The target is an ATP-dependent DNA ligase from Robinsoniella, or possibly one domain of it.

Target sequence: MANEEYIVTGYIYKVRNIYSLVLGRYRNGRLLYKGHITLGVSAGVIKTLVPTGRNPFSILPKGNENAIWVAHQVCTVEYIPNTKGAMRQPVFKGMRLDVYPEEVEE

Starting minibinder sequence: SDEEEIEKFLEKFEELMEELEKKRSEFLKKGKFSPDELDKLFDLWEKLAEAMDDFLDAVQKNDSLEKIKKRFEEFESFAEEVIAEMSQ

Backbone model:
């Protein structure tokens, strides 16, 4: 199994107590969009996030129209490694208050 | 009522999500993965993720009960396939 850090940039309400987090990573000082994660995300985590109202991405794919942007924090995502290096089967594992967002690079 | 039926689908959805997480954890603890098993699992997981999004969108948009049920059954089918693959 593999654990990787990602920047939590926002969340999207789905239904009931189900939310997705919007993920990012830095590359040479630029914030890159890294998709969504839903599995493992709890309403309790969402309540700890601080809305900012600012979209941090210069290029934002479709599917983020209802995102609520938040002060950036770091989380751990667990995935099953593959030979292609893509993040597959990601599960949110928790917030990393000991890691600064600026430290999370591609 | 339709609202009661939709609530039942959401309860079953949450139960399947919990089982998926448990089986994934158990699978990862085995620590032995063939490339063919991983490729098959990745393909199924992508279909599961798409079916999950389709179901949640249908509920959020208040689609008909018939459509919500169809989307849930698609999600359930892929969830069961992923669980089976991780349980080998």

Every structure and outcome here is a computer prediction, and none has been measured in the lab.

## Round 1: Q60Y

The swap Q60Y, in the binder's second helix, is predicted to be damaging. Glutamine only grazes the target's Y13, K14 and V15. With the larger tyrosine, the binder cannot be placed with confidence, so the contacts offer no explanation. The starting design stays.

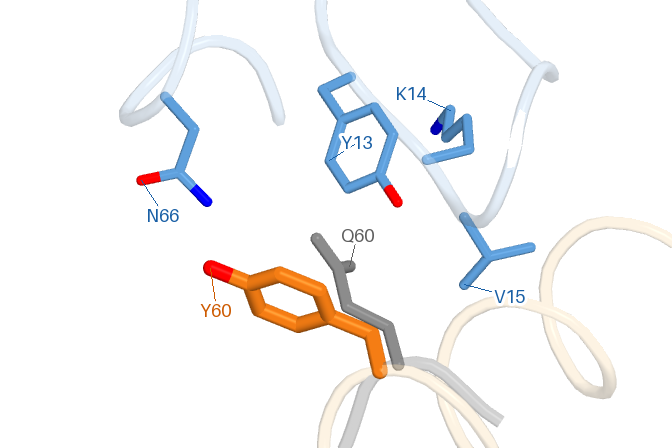
Q60Y beside target residues Y13, K14, V15 and N66, with the old side chain in gray, the new one in orange and the target's residues in blue. Here and below, any dashes link polar atoms that lie close in one sampled model; some don't hold up in repeat predictions, and the text doesn't count them.

## Round 2: M52A

Computed binding goes down with M52A, also in helix 2. Methionine makes only slight contact with the target's T38, and the alanine variant has no reliable modelled position. The long side chain may fill space or support the binder's fold. M52 stays.

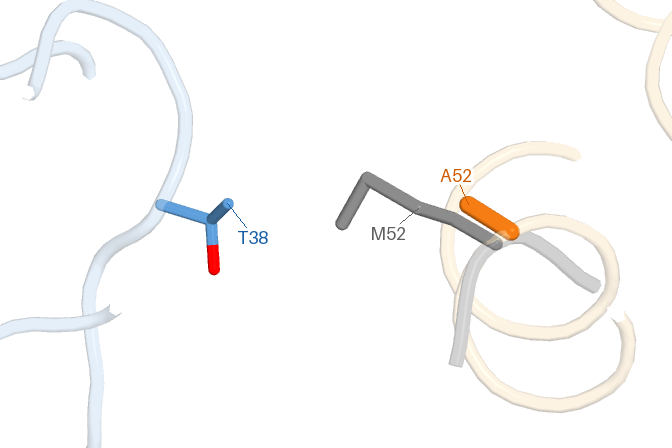
M52A next to the target's T38.

## Round 3: F42L

F42L is predicted to be tolerated, with no gain, so it is not kept. This helix 2 phenylalanine rests against the target's N82 and R88. Leucine is smaller and still hydrophobic, but where it would sit is uncertain.

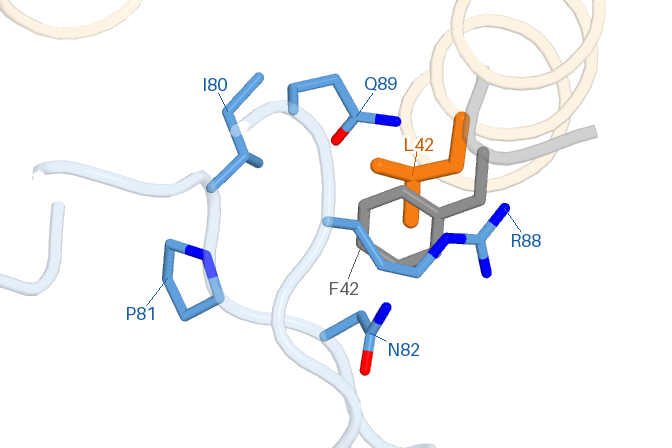
F42L with target residues I80, P81, N82, R88 and Q89.

## Round 4: W45Y

With W45Y in helix 2, computed binding is about the same. Tryptophan lies against the target's L39 and Q89, while tyrosine keeps Q89 and trades L39 for I80. One hydrophobic neighbor may make up for the other. The design keeps W45.

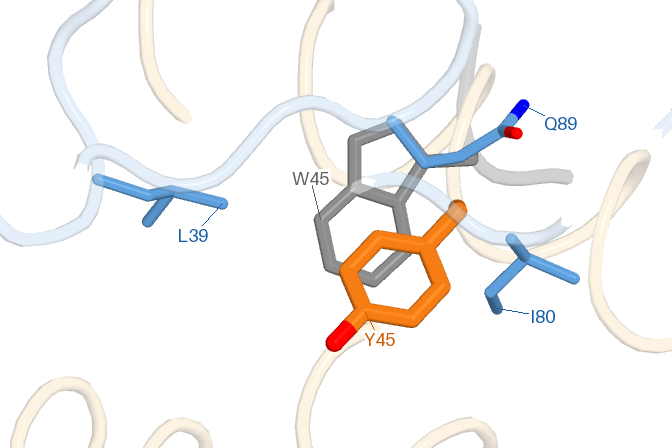
W45Y among the target's L39, I80 and Q89.

## Round 5: E11K

The predicted effect of E11K, a charge reversal in helix 1, is neutral. Glutamate just brushes the target's R16, and lysine cannot be positioned reliably. The negative charge seems to contribute little despite the nearby arginine, and the swap is set aside.

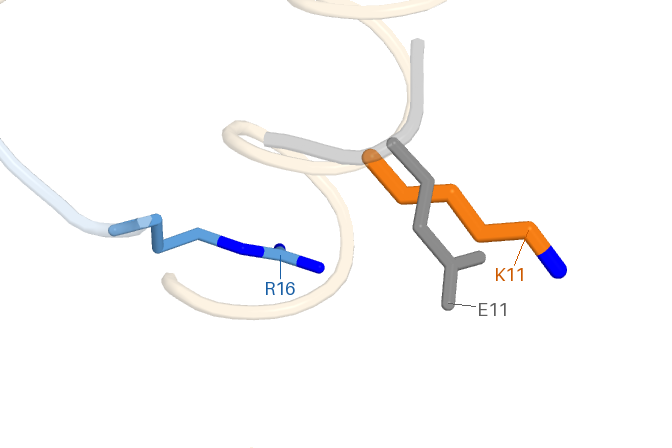
E11K near the target's R16.

## Round 6: L56F

L56F, in helix 2, leaves computed binding essentially level. Leucine sits against the target's K14 and I18, and phenylalanine reaches V15 as well. Elsewhere, the binder's Q60 settles against target K14, while its L28 loses target E78. The added bulk brings no clear benefit, so L56 stays.

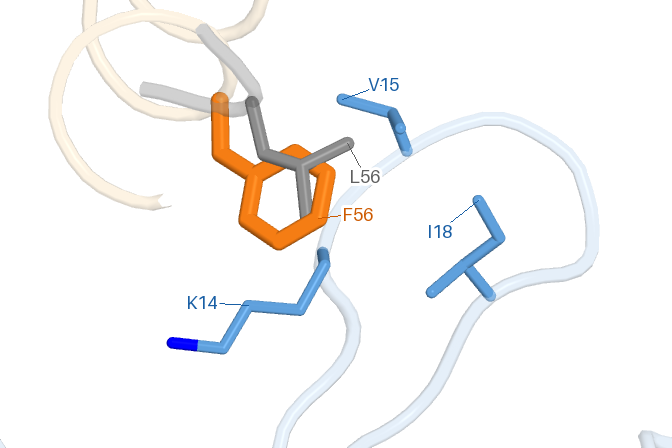
L56F with target residues K14, V15 and I18.

## Round 7: L10Q

For L10Q in helix 1, the predicted effect is negative, and the swap is dropped. Leucine leans on the target's R16, whereas the glutamine variant gives no trustworthy arrangement. Arginine has a hydrocarbon stem beneath its charged tip, which may suit a nonpolar partner better than an amide.

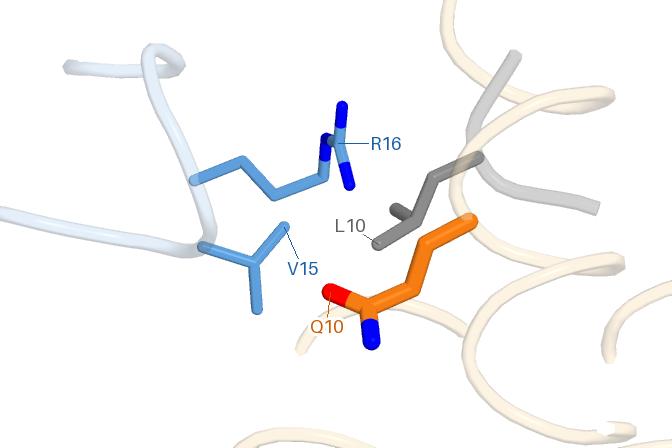
L10Q beside the target's V15 and R16.

## Round 8: F42E

F42E is predicted to be tolerated. The ring's packing against target N82 and R88 gives way to glancing contact with N82 and M87, and the binder's L10 picks up target V15. Since both leucine and glutamate can stand in, the ring appears dispensable. With nothing gained, F42 remains.

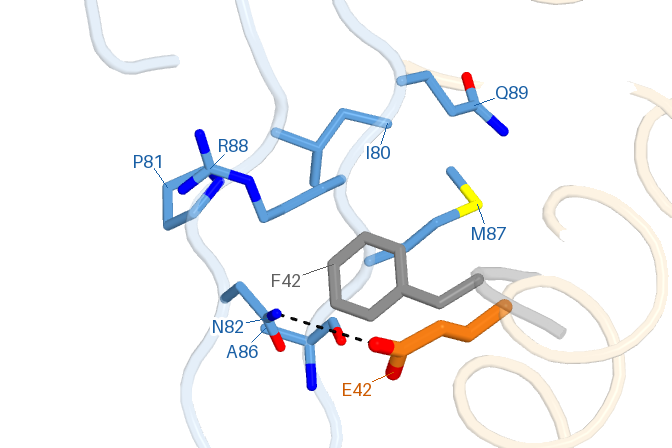
F42E with target residues including N82, M87 and R88.

## Round 9: L28V

Computed binding hardly moves with L28V, near the end of helix 1. Leucine touches the target's M1, E78 and I80. The model is too uncertain to say whether the shorter valine does the same. The starting sequence is still the best design so far.

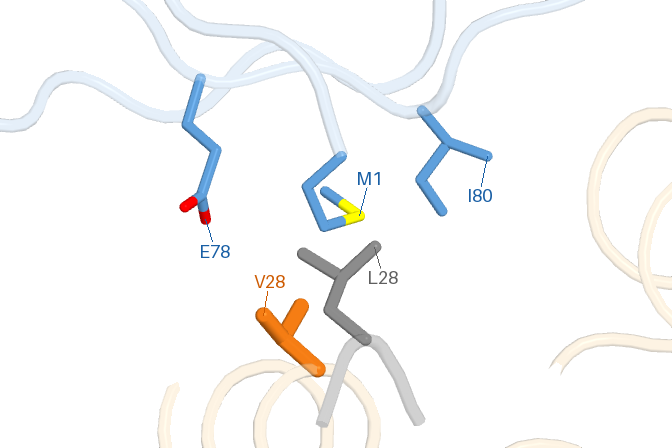
L28V near the target's M1, E78 and I80.

## Round 10: R24H

R24H, in helix 1, is predicted to be strongly advantageous. Arginine forms a salt bridge with the target's E78, lies against E78 and V91, and hydrogen-bonds to the backbone of E78 and Q89. Histidine gives up the polar links to E78, keeps the rest, and adds packing against target Y79 and I80.

The surroundings shift too. The binder's M17, L20 and L41 gain contact with the target's T38, L39 and I80, respectively, while its L28 leaves target M1. A compact ring probably lets the helices sit more snugly, outweighing the lost salt bridge. R24H is carried forward.

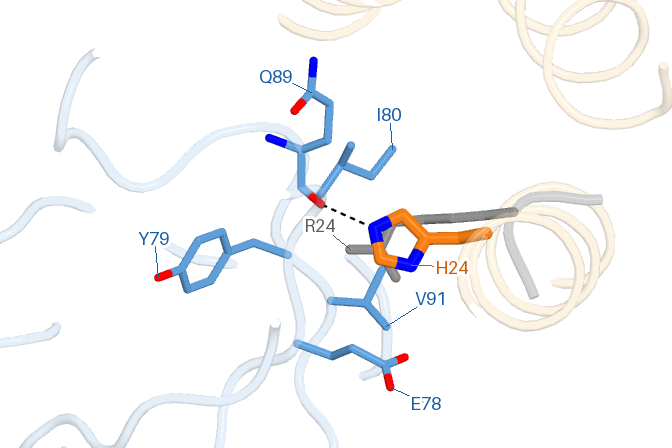
R24H among target residues E78, Y79, I80, Q89 and V91.

## Round 11: M17K

Adding M17K in helix 1 makes computed binding go up. Like methionine, lysine lies along the target's T38 and L39, but it also hydrogen-bonds to the backbone of V41. The binder's L20 loses target L39. Lysine seems to do two jobs, packing with its carbon chain and bonding with its amine. The best design so far now has R24H and M17K.

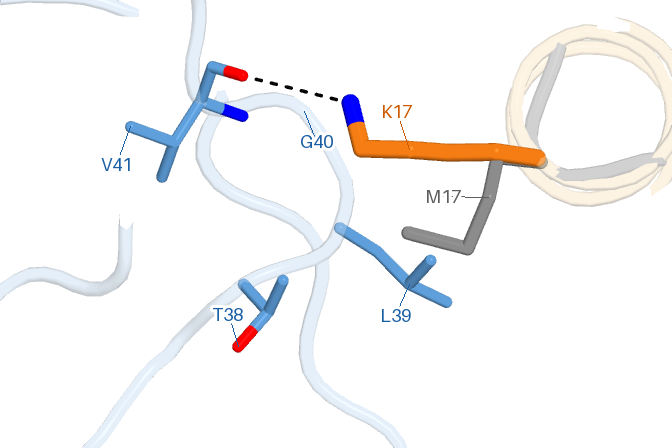
M17K alongside the target's T38, L39, G40 and V41.

## Round 12: L56A

Computed binding goes down sharply with L56A. Leucine contacts the target's K14 and I18, while alanine contacts K14 and V15. The binder's K17 now reaches target I18 and its D53 forms a salt bridge with target K14, but these do not compensate. As phenylalanine is tolerated in round 6, the position likely needs enough hydrophobic bulk to cover I18. L56 stays.

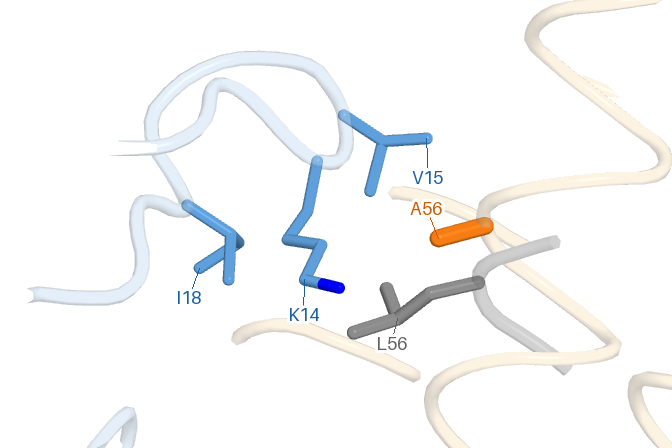
L56A beside target residues K14, V15 and I18.

## Round 13: L28M

The predicted effect of L28M is negative, so leucine is retained. In the best design so far, it nestles against the target's A2, E78, Y79 and I80. Methionine meets only M1 and E78, and the binder's H24 loses target Y79. The tolerance for valine, though seen in the starting design, hints that a branched side chain fits better here.

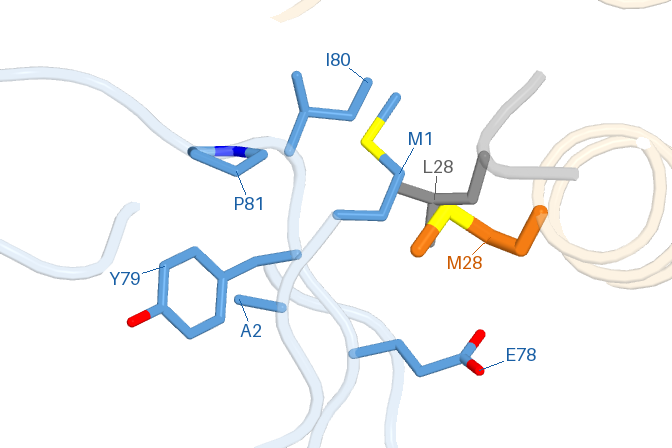
L28M with target residues including M1, A2, E78, Y79 and I80.

## Round 14: L41F

L41F, in helix 2, is predicted to be damaging and is not kept. Both side chains press on the target's I80, so the contacts do not explain the drop. The rigid ring may simply fit the space less well.

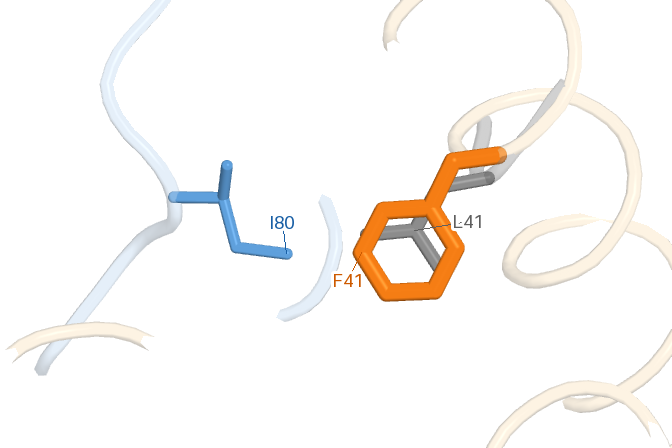
L41F next to the target's I80.

## Round 15: F42W

F42W makes little difference to computed binding. Phenylalanine now touches the target's N82, K84 and Q89, whereas tryptophan touches N82 and R88. The binder's D39 and W45 gain target T83 and I80, respectively, while its F27 loses I80 and its L56 loses K14. These changes may cancel out, and F42 stays.

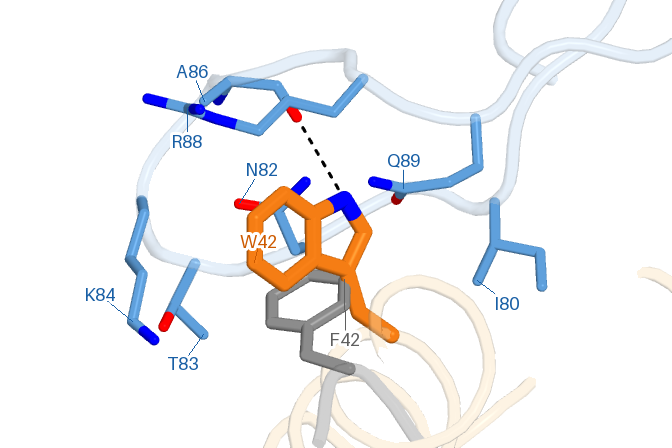
F42W with target residues including N82, K84, R88 and Q89.

## Round 16: F13V

With F13V in helix 1, computed binding goes down. Phenylalanine rests on the target's I18, which valine scarcely reaches, and the binder's Q60 loses its hydrogen bond to the backbone of target Y13. New links form from binder E7 and E11 to target R16, and from binder E14 to I18, but they apparently cannot replace the ring's hydrophobic cover. F13 is retained.

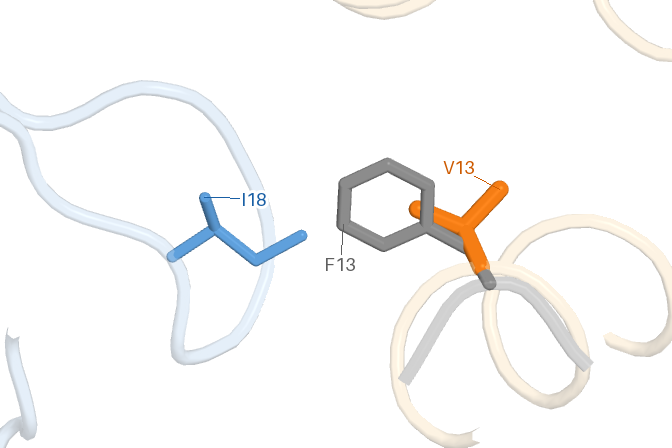
F13V beside the target's I18.

## Round 17: K17H

K17H is predicted to be severely damaging. Histidine keeps the target's L39 but loses T38 and the hydrogen bond to the V41 backbone. The binder's E21 also lets go of target L39 and the G40 backbone, and its H24 loses the bond to target Q89. Binder W45 gains target I80 and a bond to Q89, and binder A49 meets Q89, without offsetting this. Histidine is probably too short to do lysine's job, so K17 stays.

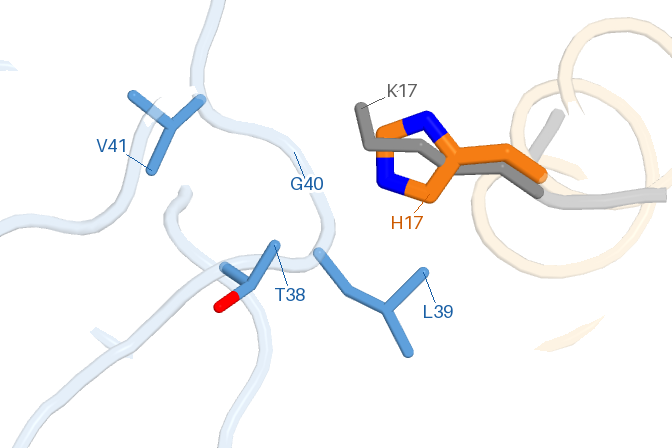
K17H with target residues T38, L39, G40 and V41.

## Round 18: K17F

The predicted effect of K17F is strongly negative, and lysine stays again. Phenylalanine preserves the packing against the target's T38 and L39, and the only contact lost is the hydrogen bond to the V41 backbone. Methionine, histidine and phenylalanine all lack that bond and all trail lysine, which suggests it matters. The steep losses with both rings may also reflect their stiffness.

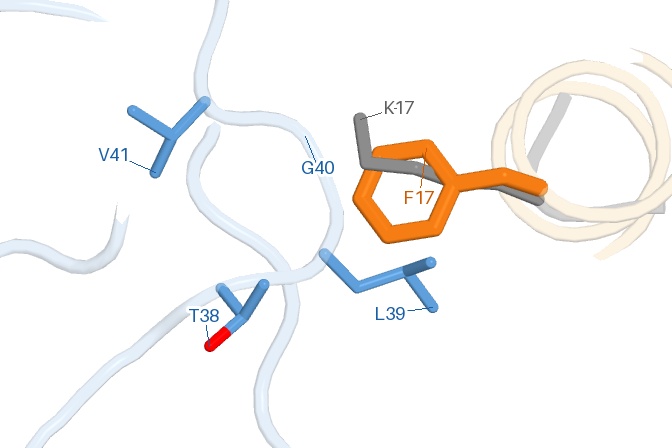
K17F alongside the target's T38, L39, G40 and V41.

## Round 19: H24F

H24F is predicted to be advantageous. Phenylalanine cannot make histidine's hydrogen bond to the target's Q89 backbone, but it keeps E78, Y79, I80 and V91 and adds M87. The binder's F42 and W45 also gain target M87, and W45 gains I80, while binder F27 loses I80 and binder L28 loses Y79 and I80. A hydrophobic cluster around M87 plausibly repays the lost bond. The swap is kept.

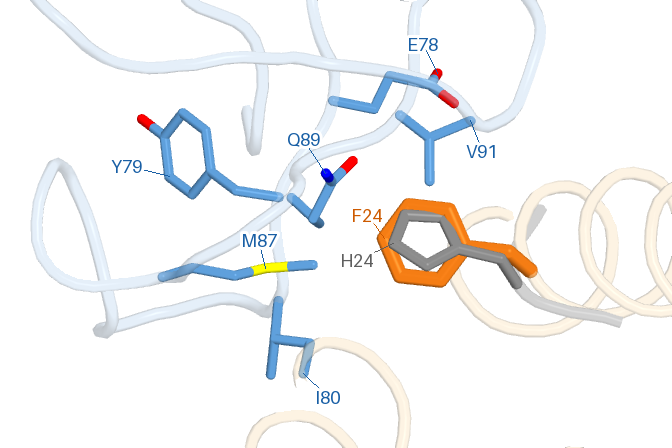
H24F among target residues E78, Y79, I80, M87, Q89 and V91.

## The final design

The best design overall differs from the start by M17K and R24F, the latter reached by way of histidine. Its predicted binding is far better than the starting design's, and its interface is modelled with confidence.

Final sequence: SDEEEIEKFLEKFEELKEELEKKFSEFLKKGKFSPDELDKLFDLWEKLAEAMDDFLDAVQKNDSLEKIKKRFEEFESFAEEVIAEMSQ

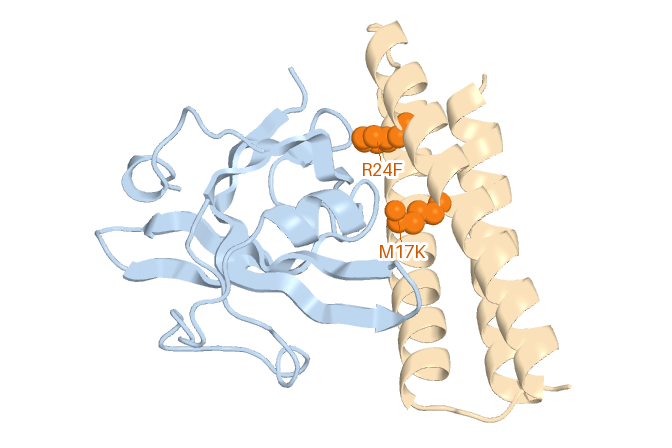
The whole final complex, with the target in pale blue, the binder in pale orange and the changed side chains, K17 and F24, as orange spheres.

## What this target wants

The predictions favor a ring at binder position 24, facing the target's E78, Y79, I80 and V91. Phenylalanine does best of those tried and also reaches target M87, so shape and hydrophobic contact seem to count for more than pairing with the charge of E78. At binder position 17 they favor lysine, which can lie along target T38 and L39 and donate a hydrogen bond to the V41 backbone.

They also favor large hydrophobic side chains at binder positions 13 and 56 to cover the target's I18, and leucine at position 10 against target R16. In the final model, the binder's E7 and E14 form salt bridges with R16, and its D53 forms one with target R88, though no swap tests these. Binder positions 11 and 42 look permissive, and 45 accepts tyrosine, at least in the designs where they are tried.

The predictions argue against rings at binder position 17, small side chains at 13, 52 or 56, and glutamine at 10. Extra size or reach is no sure remedy either, since L28M, L41F and Q60Y all lower computed binding.